Minibinder mutations against endoribonuclease YbeY

The target is endoribonuclease YbeY from the Terrabacteria group.

Target sequence: MNHYDIINEYDKNLNYSYLPKIIDKCLEMEHIKNAILTIIFIDDEKMHELNKTYRGIDRTTDVLSFAYEDNENIDIGIRMLGEIFVSIPKMKGQAIEYGHSETRELSFLVVHGILHLLGYDHTLGKKEEEEMFRRQELVLNEFEETKRTQKNEL

Starting binder sequence: SEALKREVPFIWLKTAVSALEDWMGGMSPDTGEQFANFLISKAQELIKAAETDEELRKTAEEVLEKALELRDEIRRMAQ

Computed backbone of the complex, before any changes:
Amino acid sequence: MNHYDIINEYDKNLNYSYLPKIIDKCLEMEHIKNAILTIIFIDDEKMHELNKTYRGIDRTTDVLSFAYEDNENIDIGIRMLGEIFVSIPKMKGQAIEYGHSETRELSFLVVHGILHLLGYDHTLGKKEEEEMFRRQELVLNEFEETKRTQKNEL
Amino acid sequence: SEALKREVPFIWLKTAVSALEDWMGGMSPDTGEQFANFLISKAQELIKAAETDEELRKTAEEVLEKALELRDEIRRMAQ
């Protein structure tokens, strides 16, 4: 069984009621059990601050993941994955740019963040990039049933 | 590090304490107590690291108290 919190620090009107099903499907597809993670929605000012503070990059971005898999002495089968921060303004801008719904784009960024916490890293080469993309598409296509969106790369 | 004292460690720790509460009825008392002890130790480290930041200290103390309460409950379930 997995446990995750979704924390909305952006705007009370943000609708993310669809995300639990997508998160559960992603974790199931990756055969993840007994994992703990947190997903936080923020604005660009907060994302800029996090990116500068923790990555040394003085600009905003769409998603930041903080892996906590260096698990100190929890030798009981519990996996502490980490945190995923998503900038909602960046998500909305990317949905327009790529021709997606906000539902599709937010789901994409969250799934992308989860795969990063699990150790996938598209910067390690084209094969890893293609595998991450394939896994993201599997989750998102099952959610949307028959349609595939062109711009799911990050 | 200074970054770990501010926000990220507290978010993580709050989620983990919530996970213990959700899972404790379905895990062995020994496993549950080991998880609780880990969370208690981490909360104590964060209280110490919070120094003069009263908001972070208060939050870490609330997490510690919840983790202690859950450990007591787990111990009672084991009797």
């Amino acid at each position: 069984m997995n446990h995750y919190d979704i924390i909305n620090e952006y705007d009370k009107n943000l609708n993310y009621s669809y995300l639990p099903k997508i998160i559960d499907k992603c974790l199931e597809m990756e055969h993840i059990k007994n994992a703990i993670l947190t997903i936080i929605f923020i604005d660009d000012e907060k994302m800029h601050e996090l990116n500068k503070t923790y990555r040394g990059i003085d600009r905003t971005t769409d998603v930041l993941s903080f892996a906590y898999e260096d698990n100190e002495n929890i030798d009981i089968g519990i996996r502490m994955l980490g945190e995923i921060f998503v900038s909602i303004p960046k998500m909305k801008g990317q949905a327009i740019e790529y021709g997606h719904s906000e539902t599709r784009e937010l789901s994409f960024l969250v799934v992308h963040g989860i795969l990063h916490l699990l150790g996938y890293d598209h910067t390690l080469g084209k094969k890893e990039e293609e595998e991450m993309f394939r896994r993201q598409e599997l989750v998102l296509n099952e959610f949307e049933e028959t349609k595939r969106t062109q711009k799911n790369e990050l | 590090s200074e970054a770990l004292k501010r926000e990220v460690p507290f978010i993580w720790l709050k989620t983990a304490v919530s996970a213990l509460e959700d899972w404790m009825g379905g895990m062995s008392p020994d496993t549950g107590e080991q998880f609780a002890n880990f969370l208690i130790s981490k909360a104590q480290e964060l209280i110490k690291a919070a120094e003069t930041d009263e908001e972070l200290r208060k939050t870490a103390e609330e997490v510690l108290e919840k983790a202690l309460e859950l450990r007591d409950e787990i111990r009672r379930m084991a009797q």

All structures and binding outcomes here are predictions drawn from modeled interfaces, not measurements.

1. What does the mutation W12->G, in the binder's first helix, do to binding? Prediction: The effect is strongly positive. W12 lies against target Y68, M80 and E83, whereas G12 hydrogen-bonds to Y68 and E83 through its backbone. Shedding the bulky ring may let the helix sit closer. Nearby, binder V8 trades target Y54 for Y68, binder P9 gains target Y54 and F66, and binder E7 and I11 lose contact with target K46 and T38, respectively. This variant becomes the parent sequence, on which further mutations are made.

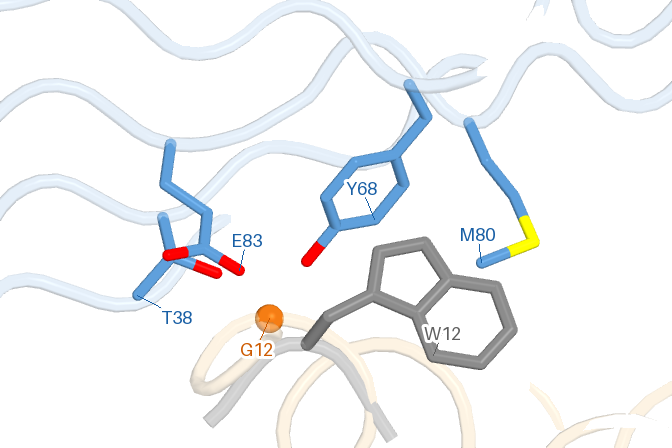
W12->G near target T38, Y68, M80 and E83, with the old side chain gray, the new residue orange and target residues blue. Each close-up shows one of several predicted models, with close polar atoms joined by dashes; some don't hold up in repeat predictions, and the text doesn't count them.

2. How does A16->N, one turn along the same helix, compare with the parent sequence? Prediction: It is predicted to impair binding severely. A16 rests against target I36 and M80, but the N16 variant cannot be placed reliably on the target. A larger, polar side chain may fit this nonpolar spot poorly as this parent sits, though there are no dependable contacts to confirm it. The parent keeps A16.

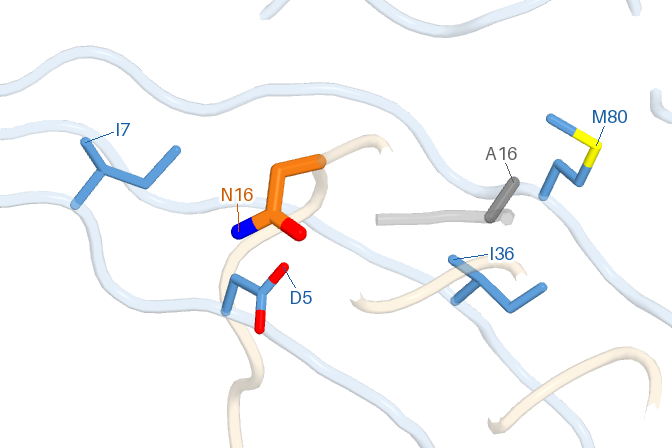
A16->N laid onto the parent's pose, with target D5, I7, I36 and M80.

3. What follows from F10->R in the first helix? Prediction: The mutation is predicted to be tolerated, with little change. F10 leans on target Y68 and makes a backbone hydrogen bond to target E83, while R10 only grazes both. The aromatic contact therefore seems dispensable, but the variant brings no clear gain and is not carried forward.

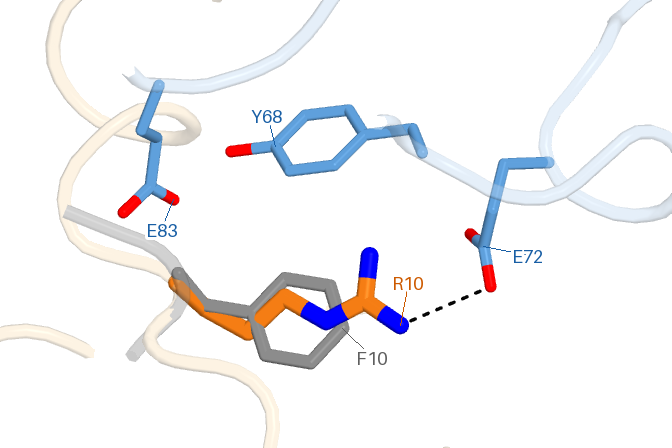
F10->R beside target Y68, E72 and E83.

4. In the second helix, what is the effect of F35->V? Prediction: The effect is strongly negative. The F35 ring sits against a hydrophobic patch formed by target I36, I76 and I78. With valine, no trustworthy binding arrangement emerges. Valine is also nonpolar, but it is probably too short to span these isoleucines, and its branched shape is less suited to a helix. F35 stays.

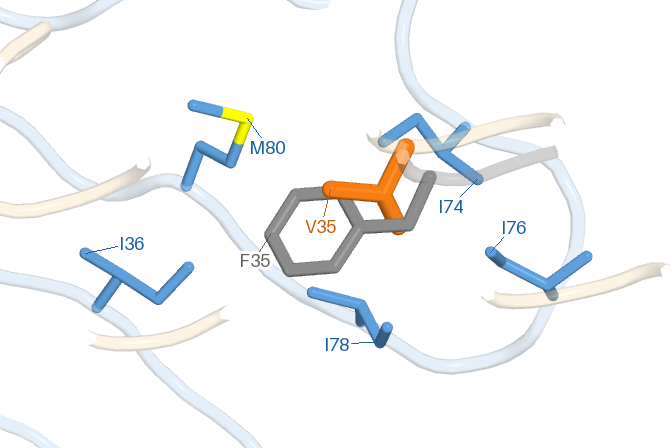
F35->V with target I36, I74, I76, I78 and M80.

5. How does the binder fare with L39->F, also in the second helix? Prediction: This mutation is predicted to be highly damaging. L39 makes only glancing contact with target M80, and the variant's position on the target is uncertain. Light contact need not mean spare room: a rigid ring might crowd the interface or disturb the binder's own packing. The parent retains L39.

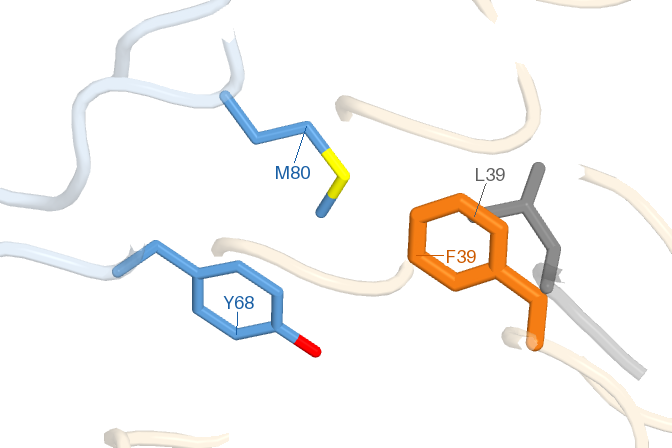
L39->F near target Y68 and M80.

6. Does K42->A in the second helix change anything? Prediction: The effect is about neutral. K42 forms a salt bridge with target E72 in the starting design, but it has no persistent target contact in the current parent, and neither does A42. There is apparently little left to lose by removing the charge. The parent is unchanged.

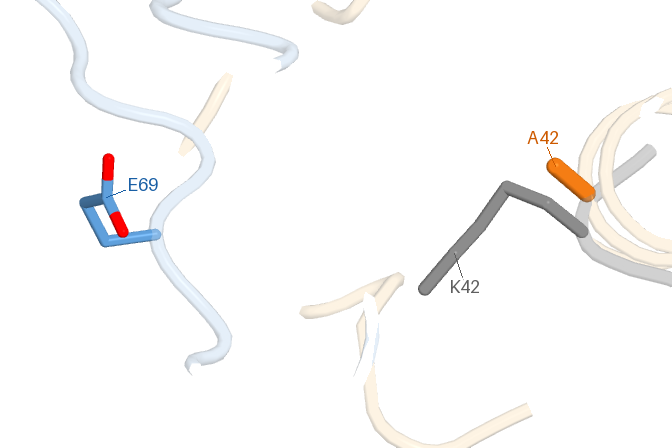
K42->A with target E69.

7. What happens with T15->Y in the first helix? Prediction: It is predicted to impair binding greatly. T15 hydrogen-bonds to target D5 and T38 while nestling against target Y4, D5 and I36. The tyrosine variant yields no reliable pose. Tyrosine also has a hydroxyl, but holds it beyond a large ring, probably too far out to make the same bonds in a snug site. T15 is kept.

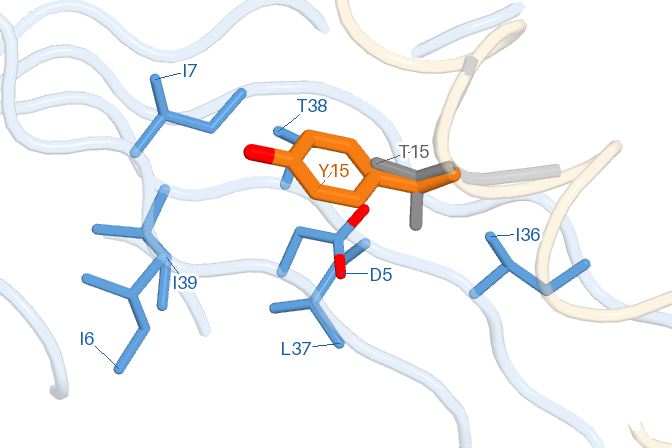
T15->Y laid onto the parent's pose, with target residues including D5, I36 and T38.

8. What does reversing a charge with D22->R, in the first helix, do? Prediction: Binding is expected to stay about the same. D22 touches and hydrogen-bonds to target H3. R22 also bonds to H3 and adds a bond to the backbone of target N2. The binder shifts, bringing its first residues to target H116, D121 and S65, while binder P9 leaves target Y54 and F66. Binder E2 ends up near the like-charged D121, and gains and costs may cancel. The mutation is not adopted.

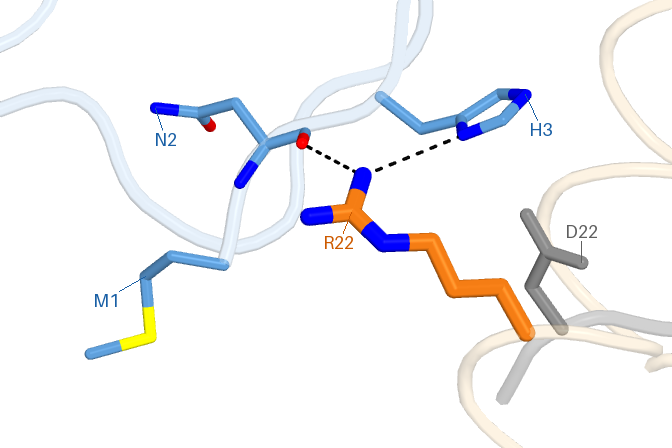
D22->R beside target M1, N2 and H3.

9. How does P9->Q in the first helix affect binding? Prediction: It is predicted to improve binding. P9 contacts target Y54, F66 and F85, whereas Q9 has no lasting target partner. The gains lie elsewhere: binder L4 settles against target E49 and L50, and binder S1 makes a backbone hydrogen bond to target T53. Binder V8 loses target F66 and Y68, and binder F10 loses its bond to target E83. Proline disrupts helices, so replacing it may let the start of this helix lie more favorably. This variant, which retains G12, becomes the parent sequence.

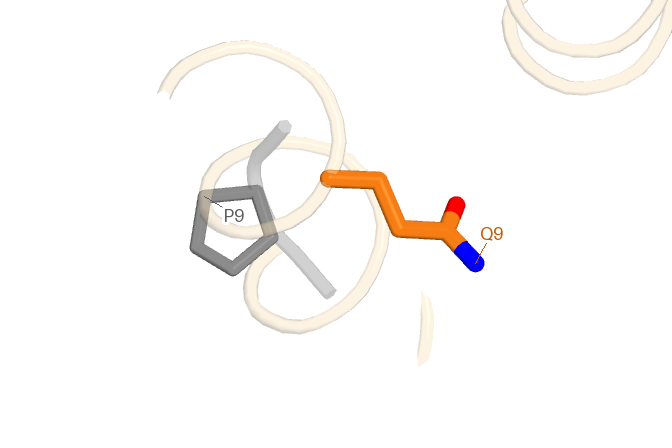
P9->Q, with the old binder laid onto the new pose.

10. With Q9 in place, what does A16->N do? Prediction: This time it is predicted to be tolerated, with no clear gain. In this parent A16 only brushes target I36 and M80, and N16 makes fuller contact with M80. The altered seating of the helix may leave more room here. The contrast with variant 2 shows that a mutation's effect can depend on the sequence around it. A16 remains.

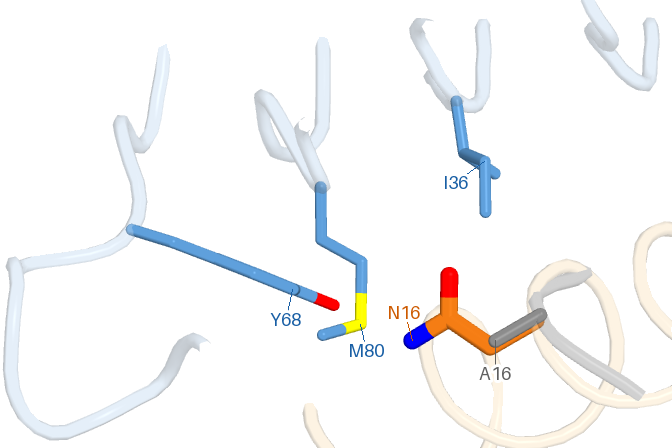
A16->N near target I36, Y68 and M80.

11. What about A16->L at the same position? Prediction: The effect is again roughly neutral. Leucine presses against target I36 and M80, nonpolar partners that alanine hardly reaches, and binder S18 gains a hydrogen bond to target H3. However, binder V8, T15 and F35 lose contact with target E83, I36 and I74, respectively, which may offset the added packing. The parent sequence stands.

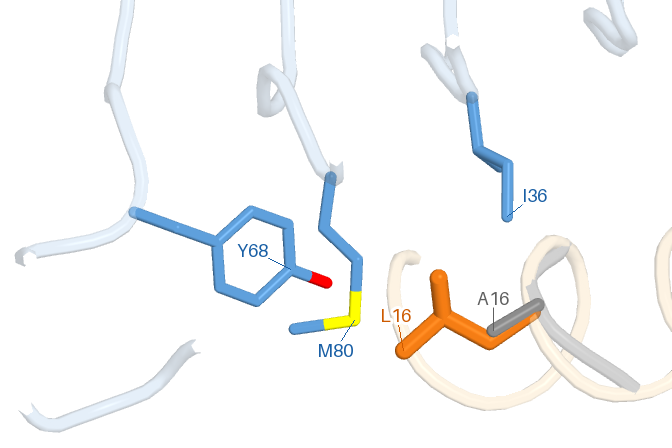
A16->L near target I36, Y68 and M80.

12. Near the start of the first helix, how does L4->F fare? Prediction: The effect is negative. L4 fits against K46, E49, L50 and T53 on a target helix. F4 keeps the others but loses L50, while adding a backbone hydrogen bond to target Y54. Binder G12 also gains one to target E83. Leucine's branched tip may match this surface better than a flat ring, and the extra bonds apparently do not compensate. L4 is retained.

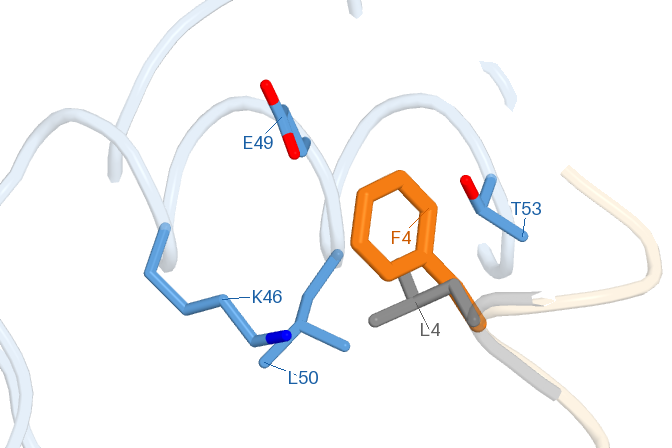
L4->F with target K46, E49, L50 and T53.

13. What comes of Q44->E in the second helix? Prediction: It is predicted to leave binding essentially unchanged. Neither glutamine nor glutamate holds a consistent contact with the target, so the new negative charge probably has little to attract or repel there. The mutation is not carried forward.

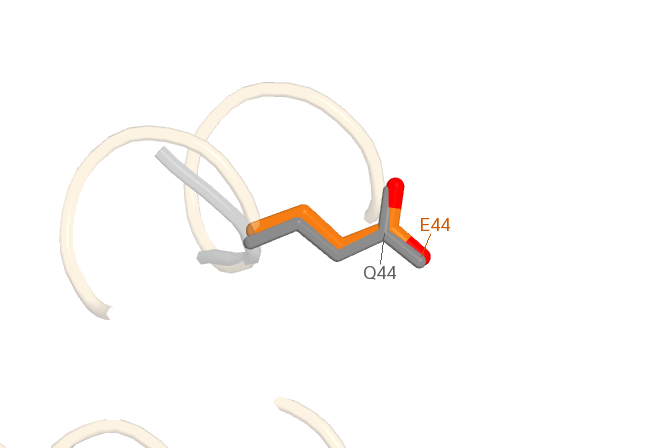
A close-up of Q44->E on the binder.

14. How does binding respond to W23->V in the first helix? Prediction: The mutation is predicted to be damaging. The broad W23 ring covers target M1, N2, H3, N34, I36 and I78, while V23 reaches only M1. The lost coverage is the likely cause. Unlike the tryptophan at binder position 12, this one appears to suit its site, and it stays.

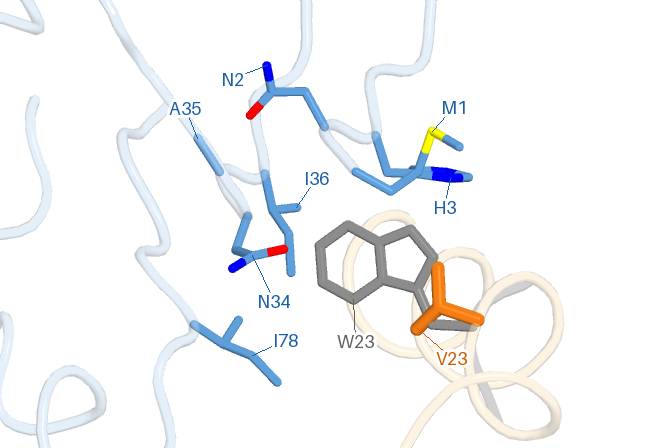
W23->V with target residues including M1, H3, N34, I36 and I78.

15. What is the result of A19->L in the first helix? Prediction: It is predicted to impair binding sharply. Alanine and leucine both touch target H3 and I36, so their own contacts do not explain the drop. Elsewhere, binder D22 loses its hydrogen bond to H3 and binder V8 leaves target E83, although binder M27 gains target I78. The larger side chain may wedge apart closely fitting surfaces. The parent keeps A19.

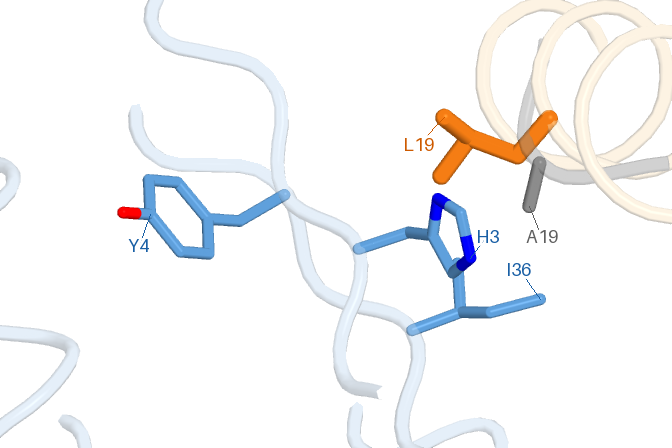
A19->L beside target H3, Y4 and I36.

16. What does F35->W do in the second helix? Prediction: The effect is negative. F35 contacts target I36, I74, I76 and I78. W35 loses I74, and binder F38 loses target N73. The I74 contact also disappears in the neutral variants 10 and 11, so that loss alone is a weak explanation. Together with the valine result, this suggests a patch that matches phenylalanine's size and shape. F35 is retained.

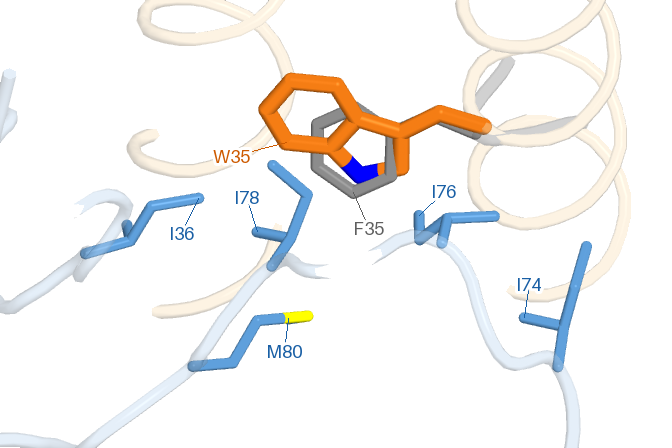
F35->W with target I36, I74, I76, I78 and M80.

The best design overall combines W12->G and P9->Q. It is predicted to bind far better than the starting design, and its interface is modeled with confidence.

Final binder sequence: SEALKREVQFIGLKTAVSALEDWMGGMSPDTGEQFANFLISKAQELIKAAETDEELRKTAEEVLEKALELRDEIRRMAQ

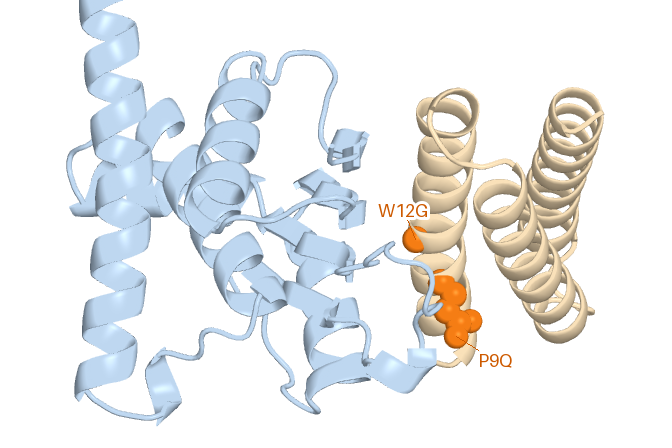
The whole final complex, with the target pale blue, the binder pale orange and the mutations W12->G and P9->Q as orange spheres.

What does this target want from a binder? The predictions favor a first helix that lies close along the target, with glycine over tryptophan at binder position 12, glutamine over proline at 9, and a small alanine at 19. They favor leucine at 4 against the target helix around L50, threonine at 15 for hydrogen bonds to target D5 and T38, and a broad tryptophan at 23 over target H3, I36 and their neighbors. On the second helix, they favor phenylalanine at 35 against the target's isoleucine patch. Binder V8, I11 and F38 add nonpolar contacts in the model, and binder E7 pairs with target K46, though no variant tests them.

Binder positions 10, 22, 42 and 44 accept the substitutions tried without predicted gain, while tolerance at 16 depends on the parent sequence. The predictions argue against extra bulk at 4, 15, 19 and 39, against shrinking W23, and against replacing F35 with either the smaller valine or the larger tryptophan.